# An antibody Fv against ribosomal protein uS17

An arginine on a strand near the target's N terminus met both halves of the starting antibody, taking hydrogen bonds from the heavy variable domain (VH) and lying against a tyrosine of the light variable domain (VL). The target was small ribosomal subunit protein uS17 from Atribacterota.

Target sequence: MADRKRFTGEIISNKMDKTVLVRVTRISEHPFYKKKMKKSKKYKAHDEAGICEIGDRVIIEETKPLSKTVRWRVVDVTLKAKVKGGEDIDSTENNA

Starting Fv: VH: EVQLVQSGAEVKKPGESLKISCKGSGYTFTSYNMHWVRQAPGQRLEWMGSISTKYGSPAYNQKFKDRFVFSLDTSVSTAYLQISSLKAEDTAVYYCARTRYGSLDYWGQGTTVTVSS VL: DIQMTQSPSSVSASVGDRVTITCSASQGIGNAVNWYQQKPGKAPKLLIYHADDLESGVPSRFSGSGSGTDFTLTISSLQPEDFATYYCQYTWDYISTFGGGTKLEIK

Computed backbone of the complex, before any changes:
């Protein structure tokens, strides 16, 4: 019923048509040194609605392959990036 | 104008089943996922899980994975919660709520379920 | 599994008082916290999303703050209609958790 894998991640690229690149960061214990370590992996995911923007936090879900490299789909956008952050254009720097 | 309208109150005996409906209107149903939240009498809100309205894929709180089934009929903009093998501890108000960017911005009015022997 | 600890469990206050309710996560969750108000017999109502964004139609006396692990809902000048139960909600992962609730009562 709910056996599909899901990850929470951040959109880092949306340049492709209805395909986004999602960074998933995990904290794991190093098997040899037993220290906590951050590890991240990038996943290509289908964005059917075309609504994902860079910086958005999303939930991706495992799905049947949609192409050679796209085996995930965006099932939720849980946090929208603040569009007034000034990362893209000069007018965002002046937003109050 | 966004509304979530749930089916009416249920009085059931242990071992029976029920199916609660939640009909959404005033928005594009498949653009927002649906969550289910339970509240036993006098208790806190308890998140049961969610379902993707675009894909029909549910995610359950581990506590509710066995007897609780989420489903959809997108042709009538309706989400369903089915509970089987009812127990007295299932007595609660059951809410549907739609999510928008991680928050539950519109809630159904709640469906009161009473399970008594 | 992230635990959400909401405090206090109840508070008595008078109209006009400033009230602060806190919610703490067992690990960092950024700004992935929402706040809800629930009156008896009614569905919860969203007040604050993403820790500090006010939902449309919610009076400006409500505010949220915090990031990481500690989050606060503040009512700056309590009104009679504000006596209710308040819940925080964690939404970091694909699963969600509500805090235990804070019942706000008339002193």
């Amino acid at each position: 019923m709910a056996d599909r894998k899901r990850f929470t991640g951040e959109i880092i690229s949306n340049k492709m048509d209805k395909t986004v690149l999602v960074r998933v960061t995990r904290i794991s214990e190093h098997p040899f040194y037993k220290k906590k370590m951050k590890k991240s992996k990038k996943y290509k995911a289908h964005d059917e609605a075309g609504i994902c923007e860079i910086g958005d936090r999303v939930i991706i879900e495992e799905t049947k392959p949609l192409s050679k490299t796209v085996r995930w789909r965006v099932v939720d956008v849980t946090l929208k990036a603040k569009v007034k952050g000034g990362e893209d254009i000069d007018s965002t720097e002046n937003n109050a | 104008e966004v509304q979530l309208v749930q089916s009416g109150a249920e009085v059931k005996k242990p071992g029976e089943s029920l199916k609660i409906s939640c009909k959404g209107s005033g928005y594009t149903f498949t653009s927002y996922n649906m969550h289910w939240v339970r509240q036993a009498p006098g208790q806190r809100l308890e998140w049961m899980g969610s379902i993707s309205t675009k894909y029909g894929s549910p995610a359950y709180n581990q506590k509710f994975k066995d007897r609780f089934v989420f489903s959809l009929d997108t042709s009538v903009s309706t989400a369903y919660l089915q509970i089987s093998s009812l127990k007295a501890e299932d007595t609660a108000v059951y809410y549907c709520a739609r999510t928008r960017y991680g928050s539950l911005d519109y809630w159904g009015q709640g469906t009161t379920v009473t399970v008594s022997s | 599994d992230i635990q959400m600890t909401q405090s206090p469990s109840s508070v008595s206050a008078s109209v006009g008082d400033r009230v602060t309710i806190t919610c703490s996560a067992s690990q960092g969750i950024g700004n992935a916290v929402n706040w809800y108000q629930q009156k008896p017999g009614k569905a919860p109502k969203l007040l604050i999303y993403h820790a500090d964004d006010l939902e449309s139609g919610v009076p400006s006396r409500f505010s949220g703050s915090g990031s990481g692990t500690d989050f606060t809902l503040t009512i700056s000048s309590l009104q009679p209609e504000d006596f209710a139960t308040y819940y925080c909600q964690y939404t970091w992962d694909y699963i969600s958790t509500f805090g235990g609730g804070t019942k706000l009562e008339i002193k």

All structures and binding changes here were computed, not measured, and reflect how a predictive model rated each variant's interface. Numbering runs sequentially along each chain and follows no antibody scheme. Binder residues carry a VH or VL prefix, and residues without one belong to the target. Each variant was made from the parent, meaning the best design at that point.

## CDR-H2 and CDR-L1, across the site from each other

VH P58E, in CDR-H2, was likely a wash for predicted binding. The proline had rested against target M1, whereas the glutamate only grazed M1 and R6. An acid near an arginine might have formed a salt bridge, but none appeared, and the contact with the target's terminus seemed to be worth little. The proline stayed.

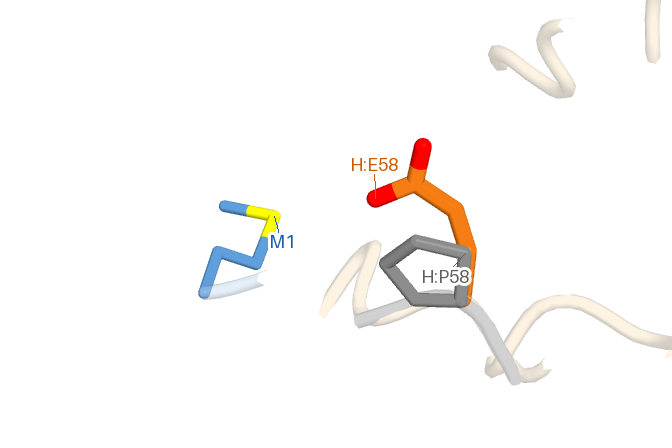
VH P58E beside target M1, with the old side chain in gray, the new one in orange and the target in blue. Only one of the repeated predictions is pictured each time, with dashes for its possible hydrogen bonds; the discussion ignores those that don't recur across predictions.

The VL N31Y variant, set against the parent, was a stronger predicted binder of the target. In CDR-L1, the asparagine had touched L79 alone. The tyrosine lay against both L79 and K82 and hydrogen-bonded to the backbone of K80. Nearby, VL A32 gained contact with L79, VL H50 a backbone hydrogen bond to K82, and VL T91 contact with T78. A ring that can cover leucine and lysine carbons while offering a hydroxyl probably suited this junction of strand and loop. This variant became the parent.

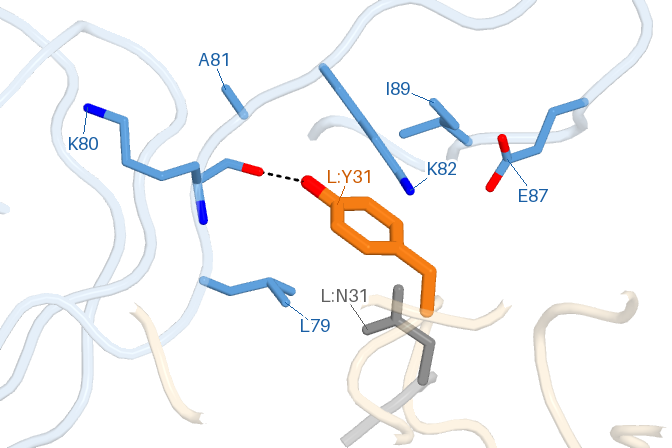
VL N31Y with target L79, K80, A81 and K82.

## CDR-H3, CDR-L2 and the target's C-terminal stretch

In our computational screen, VH Y101R was predicted to weaken binding. The CDR-H3 tyrosine had lain across V77 and K80. Arginine kept K80 and found a hydrogen bond to the backbone of D90, but it gave up V77, the Fv shifted on the target, and VL T91 lost T78. The new polar contact apparently could not replace a ring against the valine, so the mutation was dropped.

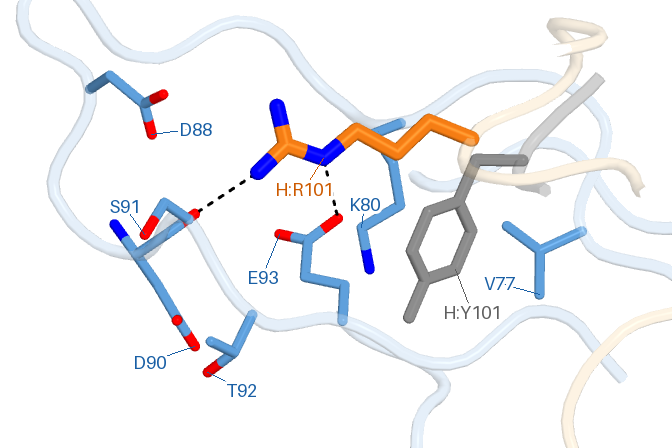
VH Y101R with target V77, K80 and D90.

With VL D53Y in CDR-L2, the Fv was expected to bind the target about equally well. The aspartate's salt bridge to K82 gave way to tyrosine packing against K82, D88 and I89. The binding orientation moved, and VH Y101 reached N94. The added packing may have offset the lost charge pair, or neither may have mattered much. The parent was unchanged.

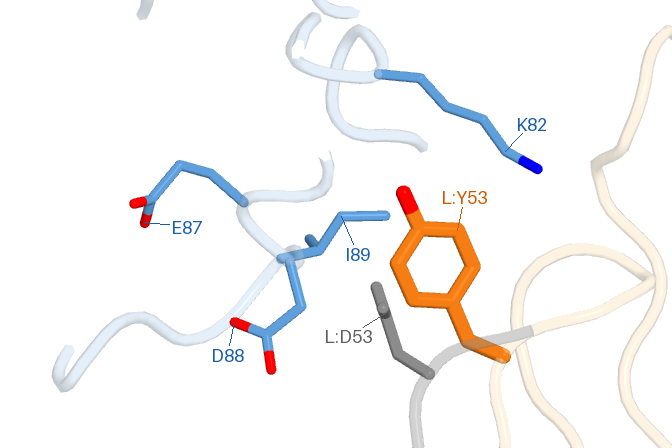
VL D53Y with target K82, D88 and I89.

For the binder carrying VH T99W, predicted association with the target was strongly disfavored relative to the parent. This CDR-H3 threonine had only brushed D76. Tryptophan packed against D76 and hydrogen-bonded to it, while VH Y101 gained I51 and VL T91 lost T78. Those contacts did not explain so large a drop, though the bulky indole may have strained the loop. Threonine was kept.

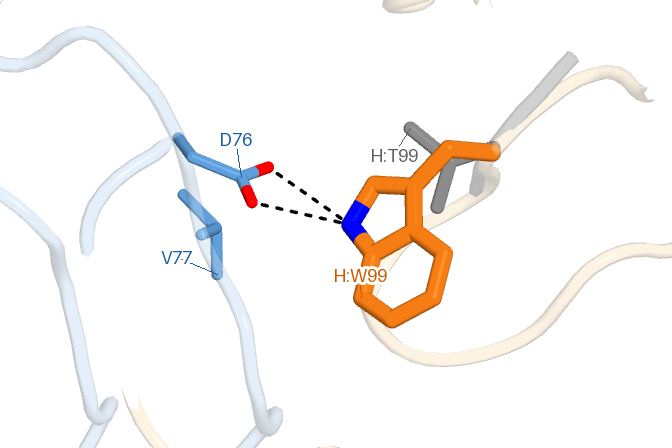
VH T99W with target D76 and V77.

According to the prediction, the VH Y101L variant bound the target worse than the parent. Leucine touched V77 and K80 just as tyrosine had. Elsewhere, VH A59 gained R6 and VL Y94 a backbone hydrogen bond to T8, while VL T91 lost T78. A nonpolar side chain alone seemed insufficient here, perhaps because the flat ring covered these partners better. Leucine was not carried forward.

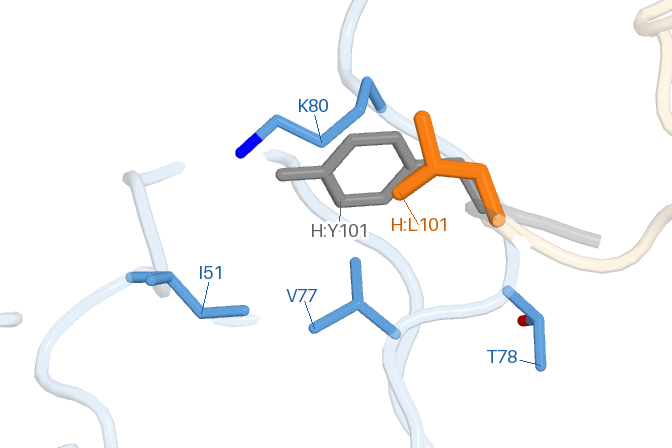
VH Y101L with target I51, V77, T78 and K80.

VL D52Y was likely a major setback for predicted binding. In the parent, this CDR-L2 aspartate formed a salt bridge with K82. The tyrosine variant could not be placed reliably on the target, so it offered no new contacts to interpret. Loss of the charge pair was a plausible cause, even though the neighboring VL D53 had tolerated the same substitution. The aspartate stayed.

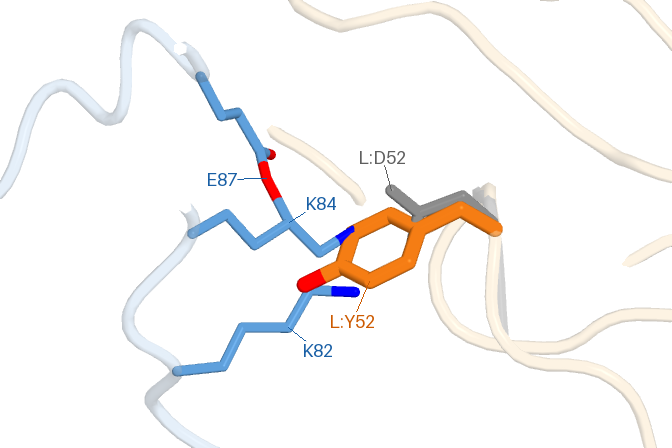
VL D52Y laid onto the parent's pose, with target K82, K84 and E87.

## The target's strands and the loops facing them

The VL D93Q variant, set against the parent, was a much weaker predicted binder. The CDR-L3 aspartate had hydrogen-bonded to T8, and with glutamine no dependable binding arrangement emerged. Glutamine can also form hydrogen bonds, which suggested that aspartate's shorter reach or its charge mattered on this arginine-bearing surface. The mutation was discarded.

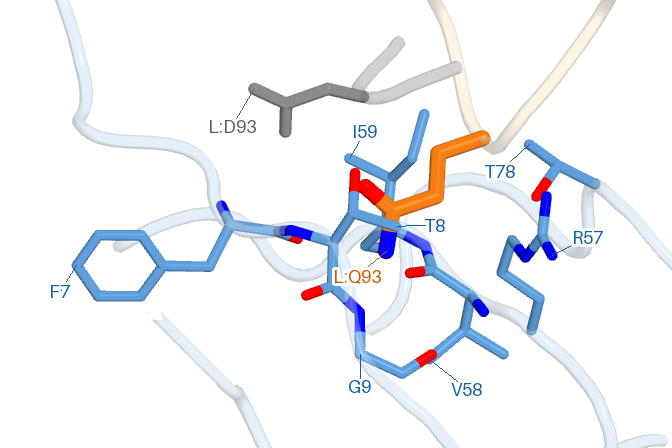
VL D93Q laid onto the parent's pose, with target T8, R57 and I59.

In our computational screen, VL A32V was predicted to weaken binding sharply. The CDR-L1 alanine had sat against L79, but valine only skimmed L79 and R57. The Fv moved, losing the hydrogen bonds from VH S57 to R6 and from VL Y31 to the K80 backbone, along with the contact between VL T91 and T78. New contacts from VH A59 to R6 and VL Y94 to T8 did not compensate. There was probably too little room for a branched side chain, and alanine was retained.

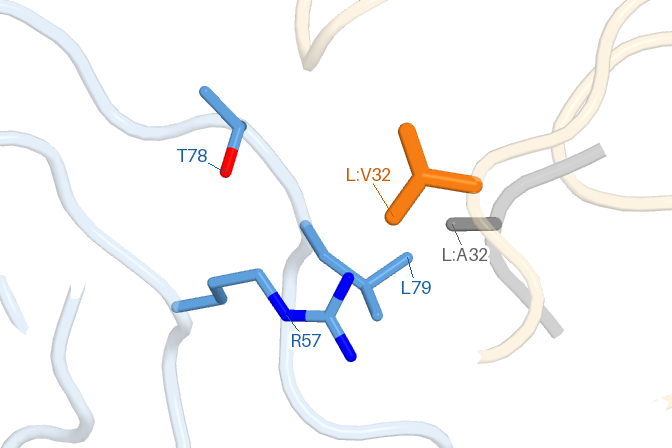
VL A32V with target R57, T78 and L79.

With VH T99H, the Fv was expected to bind the target far worse. Histidine turned the threonine's faint contact with D76 into a hydrogen bond, but the complex rearranged and VL T91 lost T78. Both rings tried here had bonded to D76 and fared badly, suggesting that compactness counted for more than that bond. The parent stood.

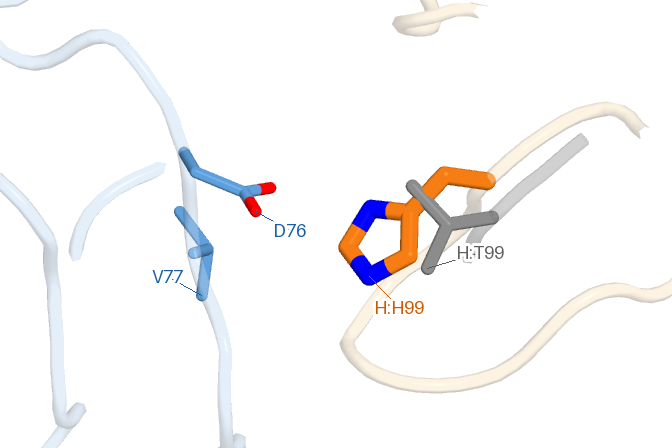
VH T99H with target D76 and V77.

For the binder carrying VL Y94L, predicted association with the target was favored over the parent. In CDR-L3, leucine packed against R6 and I59, the same partners as tyrosine, so the contacts alone did not explain the gain. The smaller aliphatic side chain may have fitted more comfortably against the isoleucine and the arginine's carbon stem. This variant, carrying both VL N31Y and VL Y94L, became the parent.

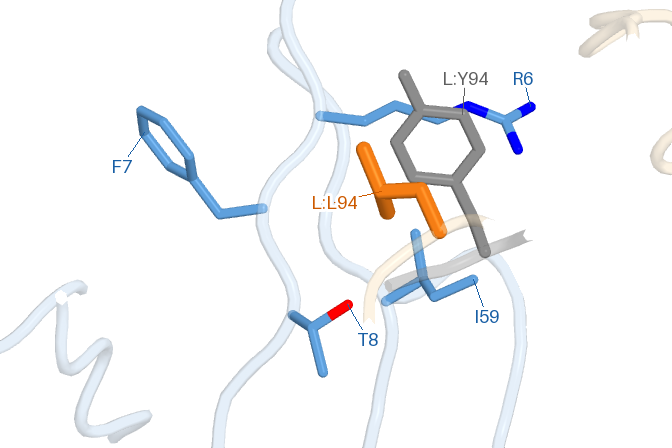
VL Y94L with target R6, F7, T8 and I59.

## The VH side of the interface

According to the prediction, the VH Y101Q variant bound the target far worse than the parent. Where tyrosine had covered V77 and K80, glutamine left the Fv without a trustworthy placement. A flexible polar amide was presumably a poor substitute for the ring's broad packing surface. It was not kept.

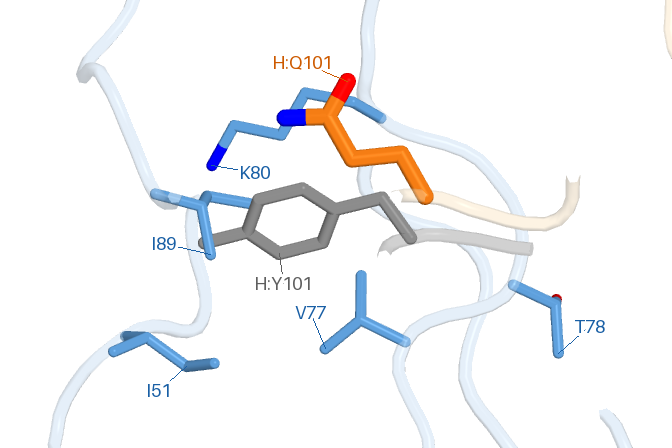
VH Y101Q with target I51, V77 and K80.

VH Y101R, now made in the parent containing VL Y94L, was likely a large setback for predicted binding. Arginine again held K80 and lost V77. A new salt bridge from VH R100 to E93 and a contact from VL L94 to F7 did not rescue it. Arginine had thus fallen short in both backgrounds, consistent with a need for tyrosine's shape here, and tyrosine stayed.

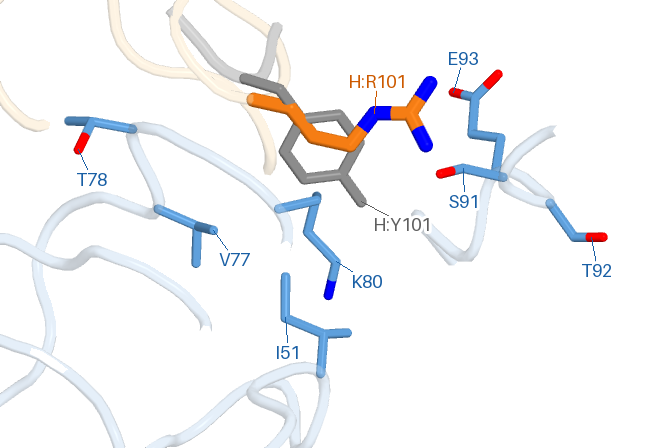
VH Y101R with target V77, K80 and E93.

The VH P58Q variant, set against the parent, was a roughly equivalent predicted binder. Proline in this parent made only glancing contact with R6, as did glutamine, although the neighboring VH S57 lost its backbone hydrogen bond to R6. Like the earlier glutamate, this pointed to a peripheral, tolerant position. The parent was retained.

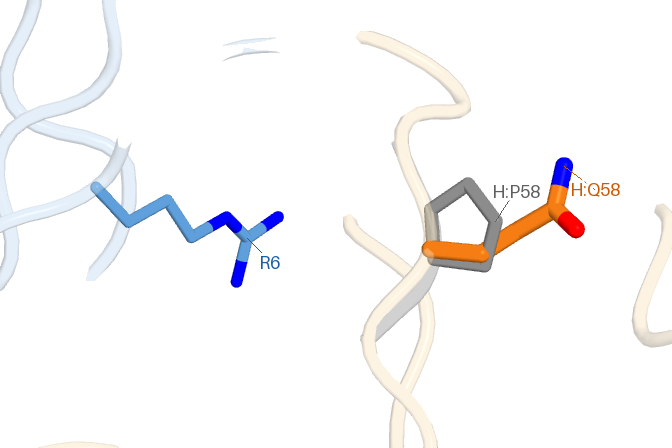
VH P58Q with target R6.

In our computational screen, VH S57Y was predicted to weaken binding. The CDR-H2 serine had hydrogen-bonded to R6 and E61, in addition to a backbone bond to R6. Tyrosine preserved only the backbone bond and otherwise leaned on R4, R6 and E61. This charged patch seemed to prefer a short, well-placed hydroxyl to wider packing, so serine stayed.

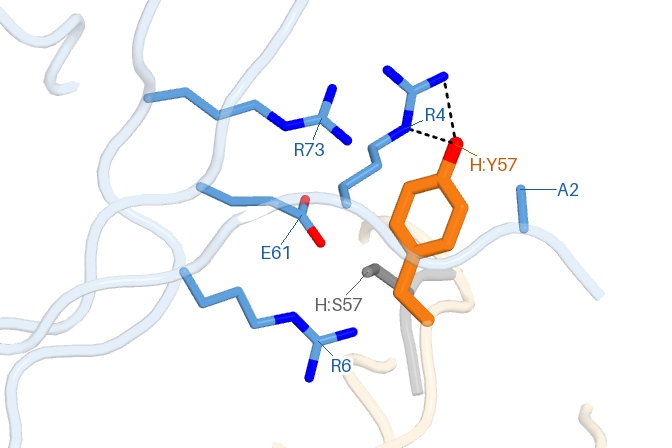
VH S57Y with target R4, R6 and E61.

## The VL side of the interface

With VL T91Q in CDR-L3, the Fv was expected to bind about as well as the parent. Threonine in this parent made a backbone hydrogen bond to R57, whereas glutamine rested against T78. The exchange appeared to be even and was not carried forward.

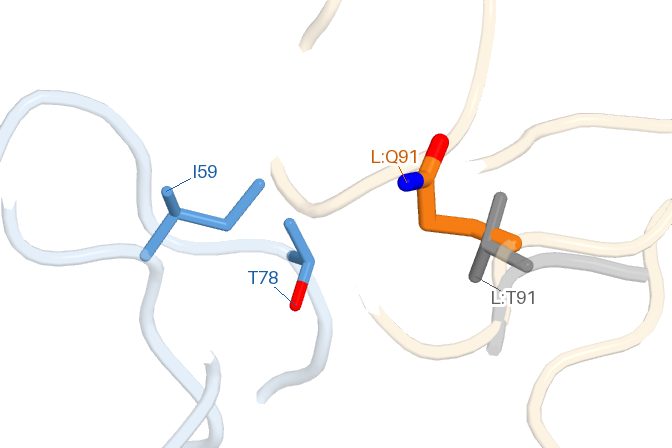
VL T91Q with target I59 and T78.

For the binder carrying VL Y31D, predicted association was heavily disfavored relative to the parent. Tyrosine had covered L79 and K82 and, in this parent, hydrogen-bonded to the backbones of both K80 and K82. Aspartate replaced all of that with a salt bridge to K82. The Fv shifted, VL A32 lost L79, and VL H50 lost K80. Charge pairing apparently could not stand in for the ring's hold on this segment, and tyrosine was kept.

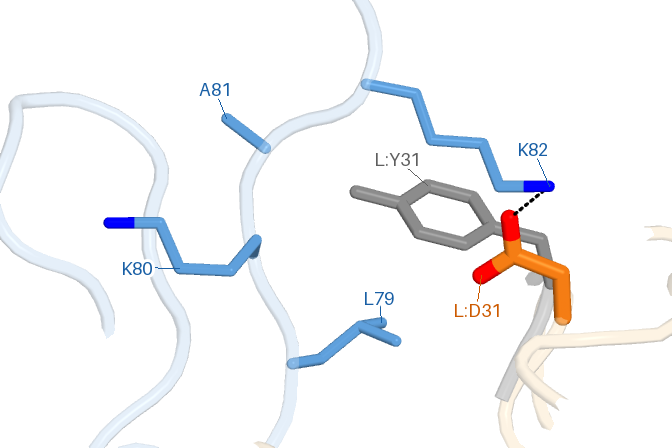
VL Y31D with target L79, K80, A81 and K82.

According to the prediction, the VL D52R variant bound the target far worse than the parent. It removed the aspartate that paired with K82, and no reliable complex was obtained. Arginine could have been repelled by the lysine, but neutral tyrosine had also fared badly, making loss of the acid the simpler shared explanation. The mutation was dropped.

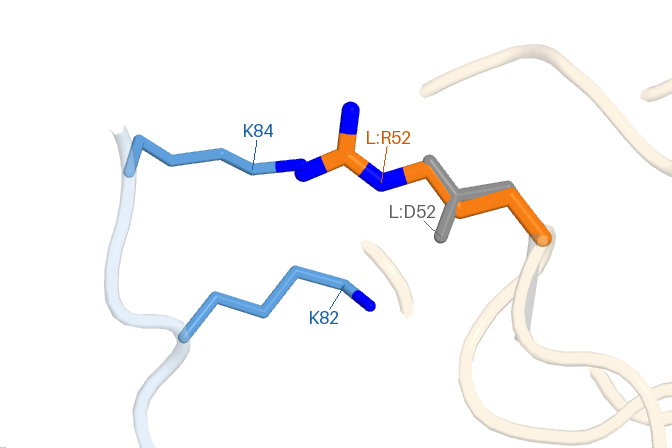
VL D52R laid onto the parent's pose, with target K82 and K84.

## The whole interface

The best design carried VL N31Y and VL Y94L. It was predicted to bind far better than the starting Fv, with moderate confidence in the modelled interface.

Final Fv: VH: EVQLVQSGAEVKKPGESLKISCKGSGYTFTSYNMHWVRQAPGQRLEWMGSISTKYGSPAYNQKFKDRFVFSLDTSVSTAYLQISSLKAEDTAVYYCARTRYGSLDYWGQGTTVTVSS VL: DIQMTQSPSSVSASVGDRVTITCSASQGIGYAVNWYQQKPGKAPKLLIYHADDLESGVPSRFSGSGSGTDFTLTISSLQPEDFATYYCQYTWDLISTFGGGTKLEIK

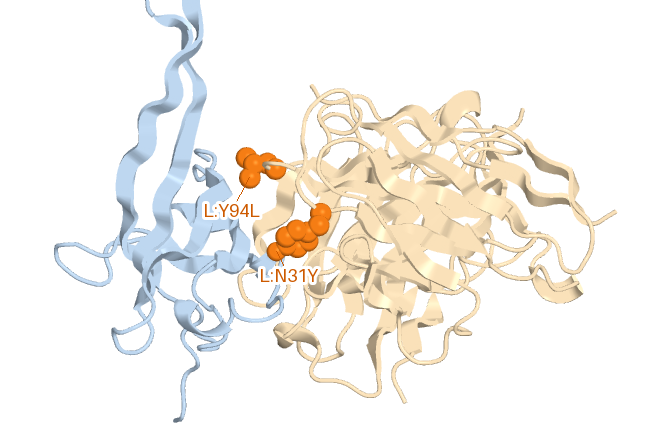
The final complex, with the target in pale blue, the Fv in pale orange and the side chains of VL N31Y and VL Y94L as orange spheres.

The predictions favored a binder that held the target from V77 to K82 with two tyrosines: VH Y101 against V77 and K80, and VL Y31 against L79 and K82 with hydrogen bonds to the target backbone. They also favored a small residue at VL 32 beside L79 and an aspartate at VL 52 facing K82. Around R6, the preferred side chains were a short hydroxyl at VH 57 and leucine over tyrosine at VL 94. Aspartate was preferred to glutamine at VL 93, although its bond to T8 was not among the final contacts. VH N33, VH K54, VH Y55, VL H50 and VL W92 also met the target but were never varied.

VH 58, VL 53 and VL 91 accepted the substitutions tried, without predicted gain. The changes to avoid were added bulk at VH 57, VH 99 or VL 32, removal of the acid at VL 52 or VL 93, and replacement of either anchoring tyrosine, even where the substitute offered a new hydrogen bond or salt bridge.